# Substitutions in a minibinder against a DUF1566 domain-containing protein

The target was a DUF1566 domain-containing protein from Moraxellaceae.

Target sequence: MIRHTMWILAAITFSSAAHAQNCPKTSRIAPDSRYELQNDGAEILDKKTKLIWQRCSLGQVWDGGSCTGTATHYAWQQAIEAAKISTGGWSLPDAHELRSLLERSCNNPSINATIFPNTPSTGFWSSTSAKNNNSHAWNVYFSYGNGYYDSKNDRYSVRLVRRQKK

Starting binder sequence: MKKPHEYWMEELNKFLAQYPLNPKTEEELKKYFDELFDEFLKNLPEELKKIPLSPEELAQFKEPMYENMKEKWKEAQ

Predicted structure:
């Protein structure tokens, strides 16, 4: 007697409940063409600023296609130290450098998410201390691209930068 | 989860989005921002009346909001 095995192809739909980036404006200040991939896509040259960025937020891992894992949150002094122990000349960006990553046509996150995939829609530390308040430093919220002086005891994400000397 | 200044930033951003960034000089920009900020306070959204900022907190809030507008203005030059 012939045994019939019926194969049921289950379509697995991966519906991500992740918050989708919103880009209500079409005019881009940080389009894909502004950036060049380096180091097998793990590093990004910004052709406008000549800065080189780690593609992933610190704590994530570049897997060749995306930034995987959860970004680590640092108190400000821990962010400074994490940059210092990184090999390859990496630094915590100052406020001006960090703002230069913003894609103002988008929010949640306010960055080119093709170039910087899985960027948290949270605050990112800069190295810039508040002028008259040493307990605070400039933080850029990549949710909507606003900066604010936050307590150095608060914990935020980090993206490292490398500067090219001429 | 959000701090009070985060809710205030959201509502101020919505308000400011109604207005062009046309000033020609930084001095004009500061005057423009001060006028818009005063108008925002006069017509404070109901949501923010429930999470007031102290006078000290409001001064600390206003300064970085001007810095945010100035950076947007520089980008448009």
């Amino acid at each position: 007697m012939i045994r019939h095995t019926m194969w049921i192809l289950a379509a697995i739909t991966f519906s991500s409940a992740a918050h989708a980036q919103n880009c209500p404006k079409t005019s881009r200040i940080a389009p894909d063409s502004r950036y060049e991939l380096q180091n097998d896509g793990a590093e990004i040259l910004d052709k406008k600023t000549k800065l080189i960025w780690q593609r992933c937020s610190l704590g994530q891992v570049w897997d060749g296609g995306s930034c995987t894992g959860t970004a680590t949150h640092y108190a400000w002094q821990q962010a400074i130290e994490a940059a210092k122990i990184s090999t390859g000349g990496w630094s915590l960006p100052d406020a001006h450098e960090l703002r230069s990553l913003l894609e103002r046509s988008c929010n949640n996150p306010s960055i080119n998410a093709t170039i910087f995939p899985n960027t948290p829609s949270t605050g990112f530390w800069s190295s810039t201390s508040a002028k008259n308040n040493n307990s605070h430093a400039w933080n850029v919220y990549f949710s909507y691209g606003n900066g604010y002086y936050d307590s150095k005891n608060d914990r935020y994400s980090v993206r490292l930068v490398r500067r090219q000397k001429k | 989860m959000k701090k009070p200044h985060e809710y205030w930033m959201e509502e101020l951003n919505k308000f400011l989005a109604q207005y062009p960034l046309n000033p020609k000089t930084e001095e004009e920009l500061k005057k423009y921002f001060d006028e818009l900020f005063d108008e925002f306070l006069k017509n404070l959204p109901e949501e923010l009346k429930k999470i007031p900022l102290s006078p000290e907190e409001l001064a600390q809030f206003k300064e970085p909001m001007y810095e945010n507008m100035k950076e947007k203005w520089k980008e448009a030059q």

All structures and binding effects were predicted computationally, not measured.

## 1. E71L+E75L

Following E71L+E75L in helix 4, the binder was predicted to bind less tightly than the parent sequence (the best design so far, here the starting one). The glutamates had formed salt bridges, E71 with target R99 and E75 with target R104. Both leucines lay against R104, and L75 also reached target I29. This nonpolar contact probably did not repay the lost charge pairing, though neither substitution could be blamed alone. The parent sequence was kept.

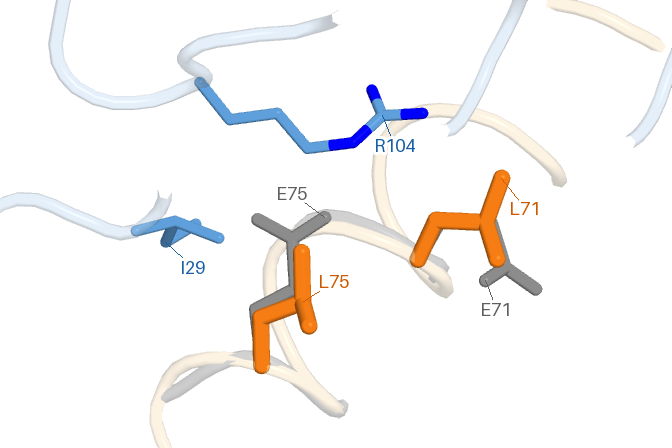
E71L+E75L near target I29 and R104, with the old binder laid onto the new pose, old side chains in gray, new ones in orange and target residues in blue. Dashes in these pictures mark polar contacts in a single prediction; a bond that most other predictions lack is treated as absent in the text.

## 2. H5F

The predicted effect of H5F in helix 1, judged against the parent sequence, was a reduction in binding. H5 had hydrogen-bonded to target Y141 and rested against target Y148. Phenylalanine touched both tyrosines but could not form the hydrogen bond, suggesting that the smaller, polar histidine ring suited this site better. H5 was retained.

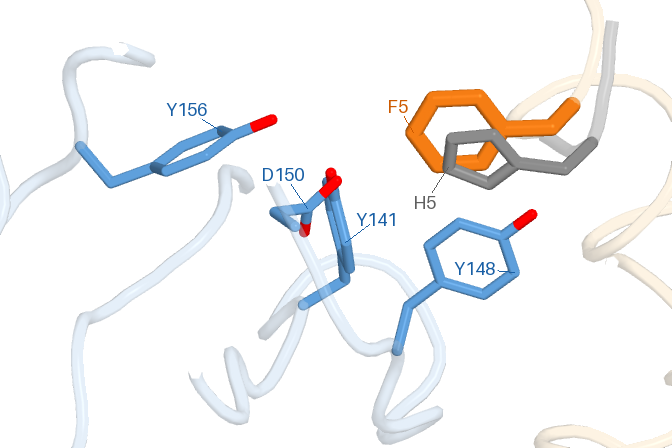
H5F with target Y141, Y148, D150 and Y156.

## 3. E6W+E75D

With E6W+E75D introduced, the computed affinity held about steady. In helix 1, W6 kept the contact with target Y141 and added a hydrogen bond to it. In helix 4, the shorter D75 preserved the salt bridge with target R104, so either acid seemed able to pair with that arginine. The added contacts brought no net benefit, and neither substitution was adopted.

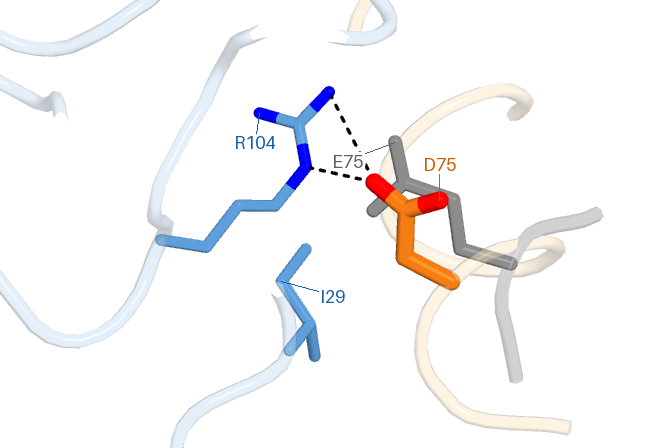
E75D with target I29 and R104.

## 4. E71Q

E71Q appeared inconsequential for predicted binding. Glutamine still lay against target R99 but gave up the salt bridge, while binder E10 gained contact with target Y144. The charge at position 71 therefore seemed dispensable, hinting that the loss in variant 1 arose at position 75 or from leucine itself. The parent sequence was unchanged.

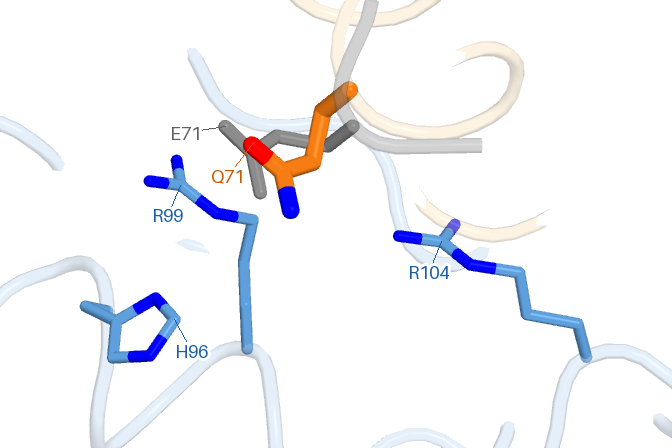
E71Q with target H96, R99 and R104.

## 5. L12F+P64S

For L12F+P64S, the predicted consequence was improved binding. Position 12 in helix 1 had no lasting target contact with either side chain. In helix 4, S64 sat against target W138 and Y148, as proline had. Binder E10 gained contact with target Y144, and binder Q60 met target Y148 and hydrogen-bonded to the backbone of target Y149.

Removing a proline may have relaxed helix 4, or phenylalanine may have improved the binder's internal packing; the two effects were not separated. This variant became the parent sequence.

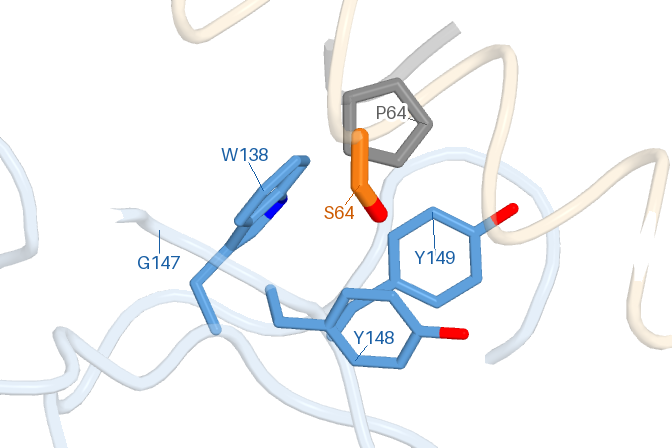
P64S with target W138, G147, Y148 and Y149.

## 6. E10N+E57Q

Following E10N+E57Q, the binder was expected to bind about as tightly as the parent sequence. N10 in helix 1 maintained the contact with target Y144, and position 57 in helix 4 only grazed target Y148 before and after. Neither glutamate had a salt bridge to the target, which may explain why neutral amides were tolerated. The pair was not carried forward.

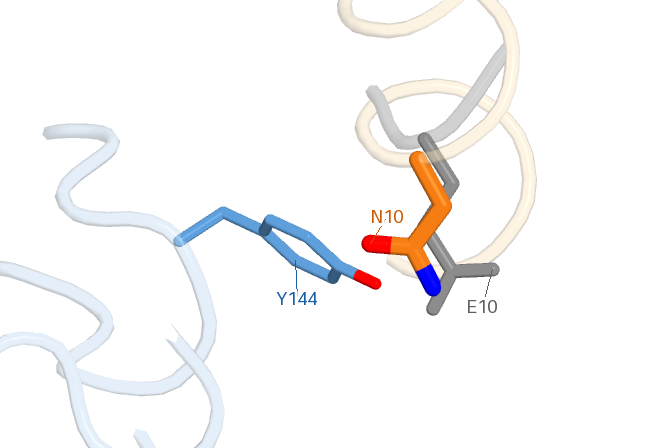
E10N beside target Y144.

## 7. M9P+N68I

The effect of M9P+N68I on computed binding was a large reduction. M9 in helix 1 had nestled among target Y141, N146 and Y148. N68 in helix 4 had touched target N146 and G147 and hydrogen-bonded to the G147 backbone. The variant could not be placed reliably on the target, leaving its contacts unknown. Proline probably disturbed helix 1, and an isoleucine side chain cannot hydrogen-bond, so either could have been responsible. Both were discarded.

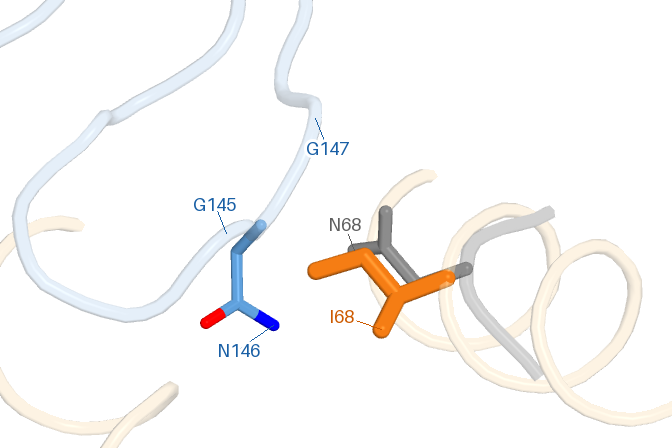
N68I with target G145, N146 and G147, the variant laid onto the earlier design's pose.

## 8. K3F+E67P

With K3F+E67P introduced, the predicted affinity fell sharply. K3, in the loop before helix 1, had formed a salt bridge with target D154 and a hydrogen bond with target Y156. E67 in helix 4 had leaned on target W138. Again, no dependable binding geometry emerged. The lost positive charge and a proline within an interface helix were both plausible causes. The parent sequence stood.

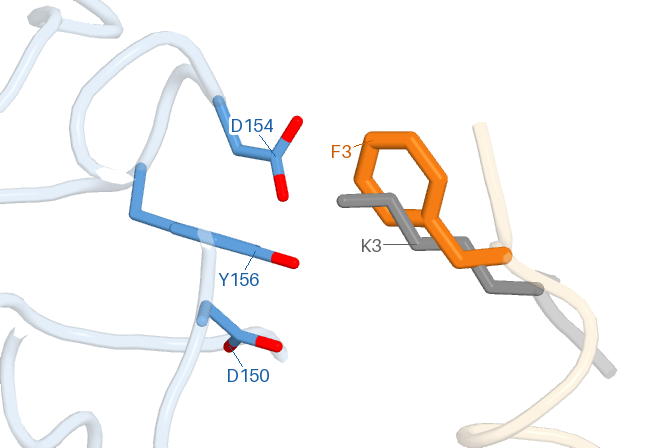
K3F with target D150, D154 and Y156.

## 9. F61S

F61S in helix 4 appeared detrimental to modelled binding. Ring packing against target Y148 gave way to a hydrogen bond from serine. Binder S64 gained a hydrogen bond to the target Y149 backbone but left target W138. Binder E63 lost its hydrogen bond to Y149, and binder K72 no longer pressed against target R104. These scattered changes suggested that the bulky phenylalanine helped position the whole helix. F61 was retained.

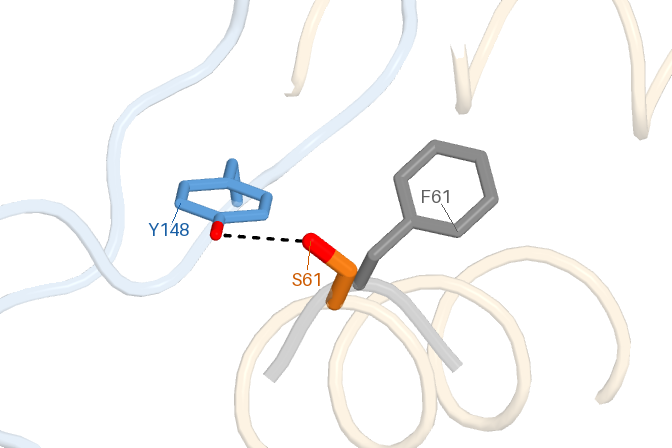
F61S beside target Y148.

## 10. K3E+K72E

When K3E+K72E was evaluated, predicted binding worsened. E3 lost the lysine's links to target D154 and Y156 and found no stable replacement, as might be expected of an acid near an acidic patch. In helix 4, E72 stayed against target R104 and removed a close approach of two positive charges, but formed no salt bridge. The loss at position 3 probably outweighed any relief at 72. Neither substitution was kept.

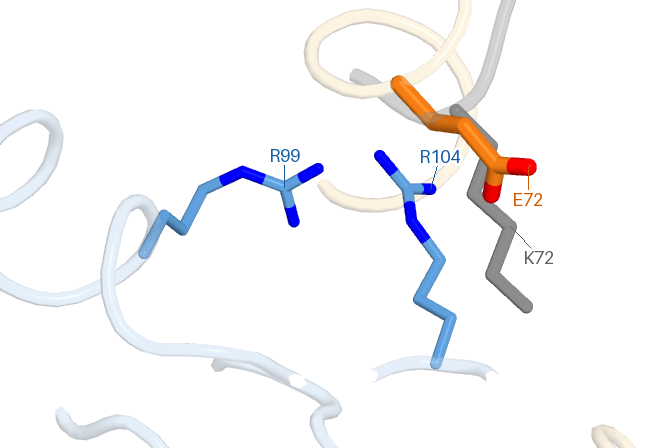
K72E with target R99 and R104.

## 11. H5Y

Following H5Y, the binder was predicted to bind less tightly than the parent sequence. Tyrosine kept histidine's contacts with target Y141 and Y148 and added hydrogen bonds to target D150 and Y156. Binder K3 lost its own bond to Y156 but gained a salt bridge with D150. These richer contacts did not explain the decline. As with phenylalanine, the larger ring may have fitted less comfortably, and H5 stayed.

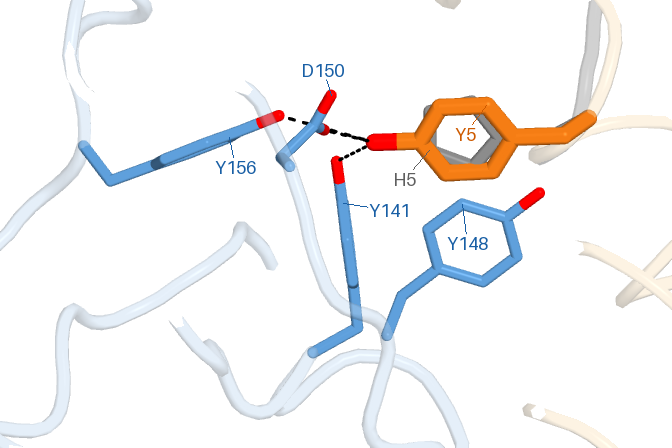
H5Y with target Y141, Y148, D150 and Y156.

## 12. E63D+E71I

The predicted effect of E63D+E71I, both in helix 4, was an improvement in binding. D63 kept the hydrogen bond to target Y149 but no longer packed against it. I71 rested on target R99, as E71 had done without a salt bridge in this parent sequence. Binder F61 lost contact with target Y148.

The contacts offered no clear explanation. Isoleucine may have covered the arginine's nonpolar stem without the cost of desolvating a charge, but its contribution was not isolated. This variant became the parent sequence.

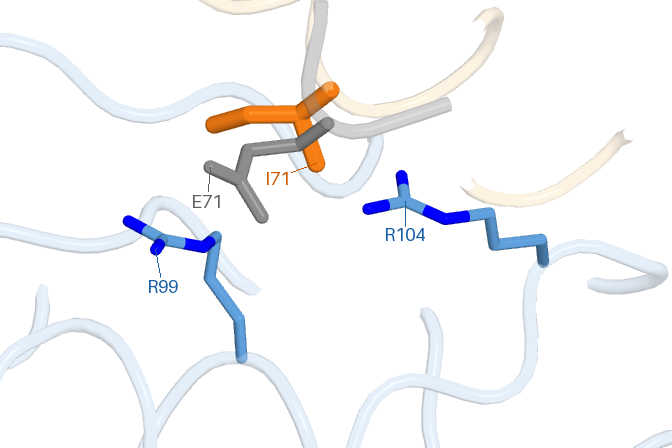
E71I with target R99 and R104.

## 13. K3A+E10K

With K3A+E10K introduced, the computed affinity fell. Alanine gave up salt bridges with target D150 and D154 and a hydrogen bond to target Y156, while K10 lost the contact with target Y144. Binder H5 and M9 also lost some packing, Q60 shifted toward target N133 and H136, and binder F61 regained target Y148. Every variant lacking K3 had fared worse, which pointed to the lysine, although each carried a second substitution. The parent sequence was kept.

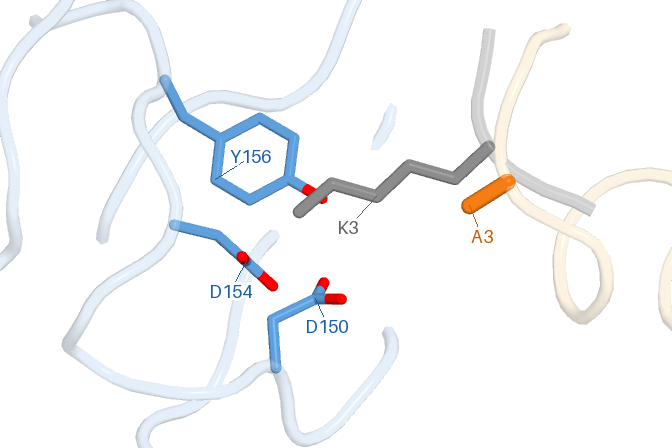
K3A with target D150, D154 and Y156.

## 14. Q60R

Q60R in helix 4 appeared beneficial to predicted binding. Arginine preserved glutamine's hydrogen bonds to target Y148 and the Y149 backbone, traded packing against Y148 for target H136, and added a salt bridge with target D150. Binder S64 also gained a hydrogen bond to the Y149 backbone. The long, positive side chain probably helped by reaching the acidic patch while keeping the existing polar links. This variant became the parent sequence.

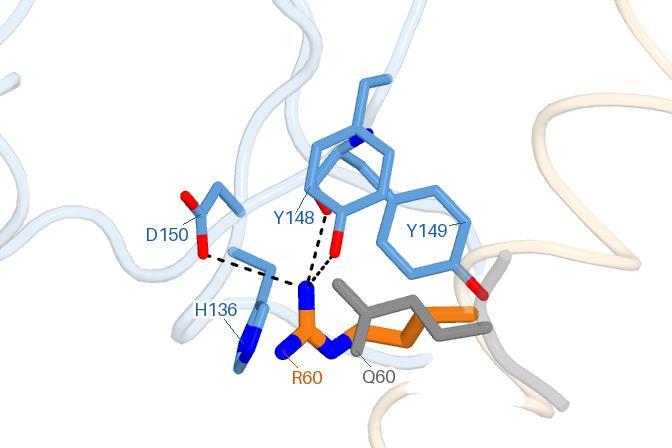
Q60R with target H136, Y148, Y149 and D150.

## 15. S64D+E67L

For S64D+E67L, both in helix 4, the predicted consequence was much weaker binding. D64 still touched target Y148 and bonded to the Y149 backbone but lost target W138, whereas L67 stayed against W138. Binder K3 lost its salt bridge with target D150 and binder R60 left target H136, although other contacts formed. A carboxylate crowded against aromatic rings may have been costly, but leucine could also have contributed. The pair was discarded.

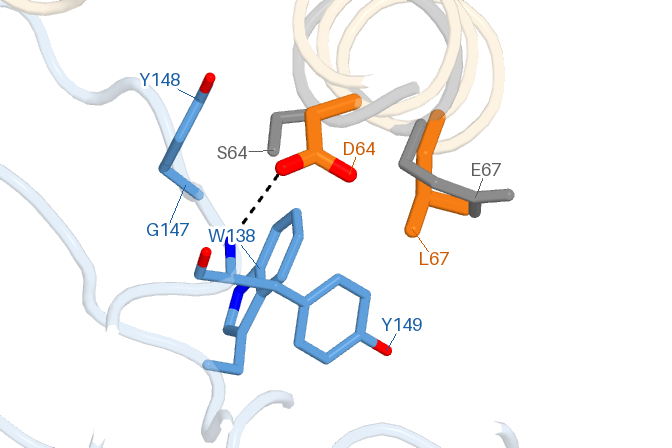
S64D+E67L with target W138, G147, Y148 and Y149.

## Resulting design and target preferences

The best design was variant 14, carrying L12F+Q60R+E63D+P64S+E71I. It was predicted to bind far better than the starting binder, with a confidently modelled interface.

Final binder sequence: MKKPHEYWMEEFNKFLAQYPLNPKTEEELKKYFDELFDEFLKNLPEELKKIPLSPEELARFKDSMYENMKIKWKEAQ

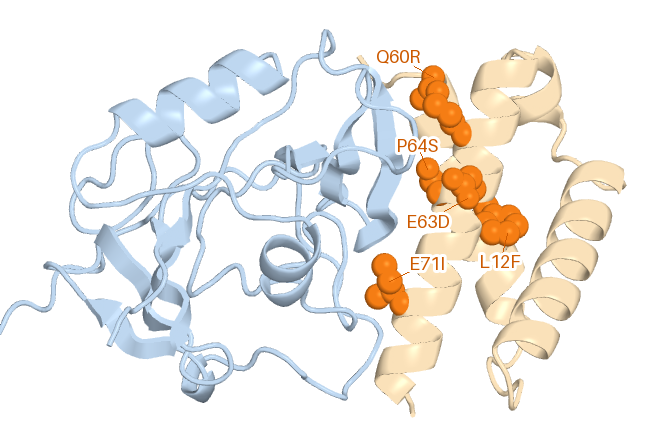
The whole final complex, with the target in pale blue, the binder in pale orange and side chains that differ from the start as orange spheres.

The predictions favored two helices covering the target's aromatic strands. In binder helix 1, H5, E6 and M9 gathered around target Y141, with histidine preferred over larger rings at position 5. In helix 4, a small, neutral S64 sat against target W138 and Y148, E67 touched W138, and S64 and N68 hydrogen-bonded to the target backbone. Bulky F61 was preferred to serine, despite lacking a steady target contact in the final design.

Around this center, the predictions favored complementary charges: binder K3 and R60 at the acidic patch of target D150 and D154, and probably an acid at binder position 75 facing target R104. Binder position 71 needed no charge, and a short acid at 63 sufficed to bond to target Y149. The changes to avoid, all inferred from paired substitutions, were removing K3, placing proline in an interface helix, and possibly putting an acid at 64 or a nonpolar residue at 68.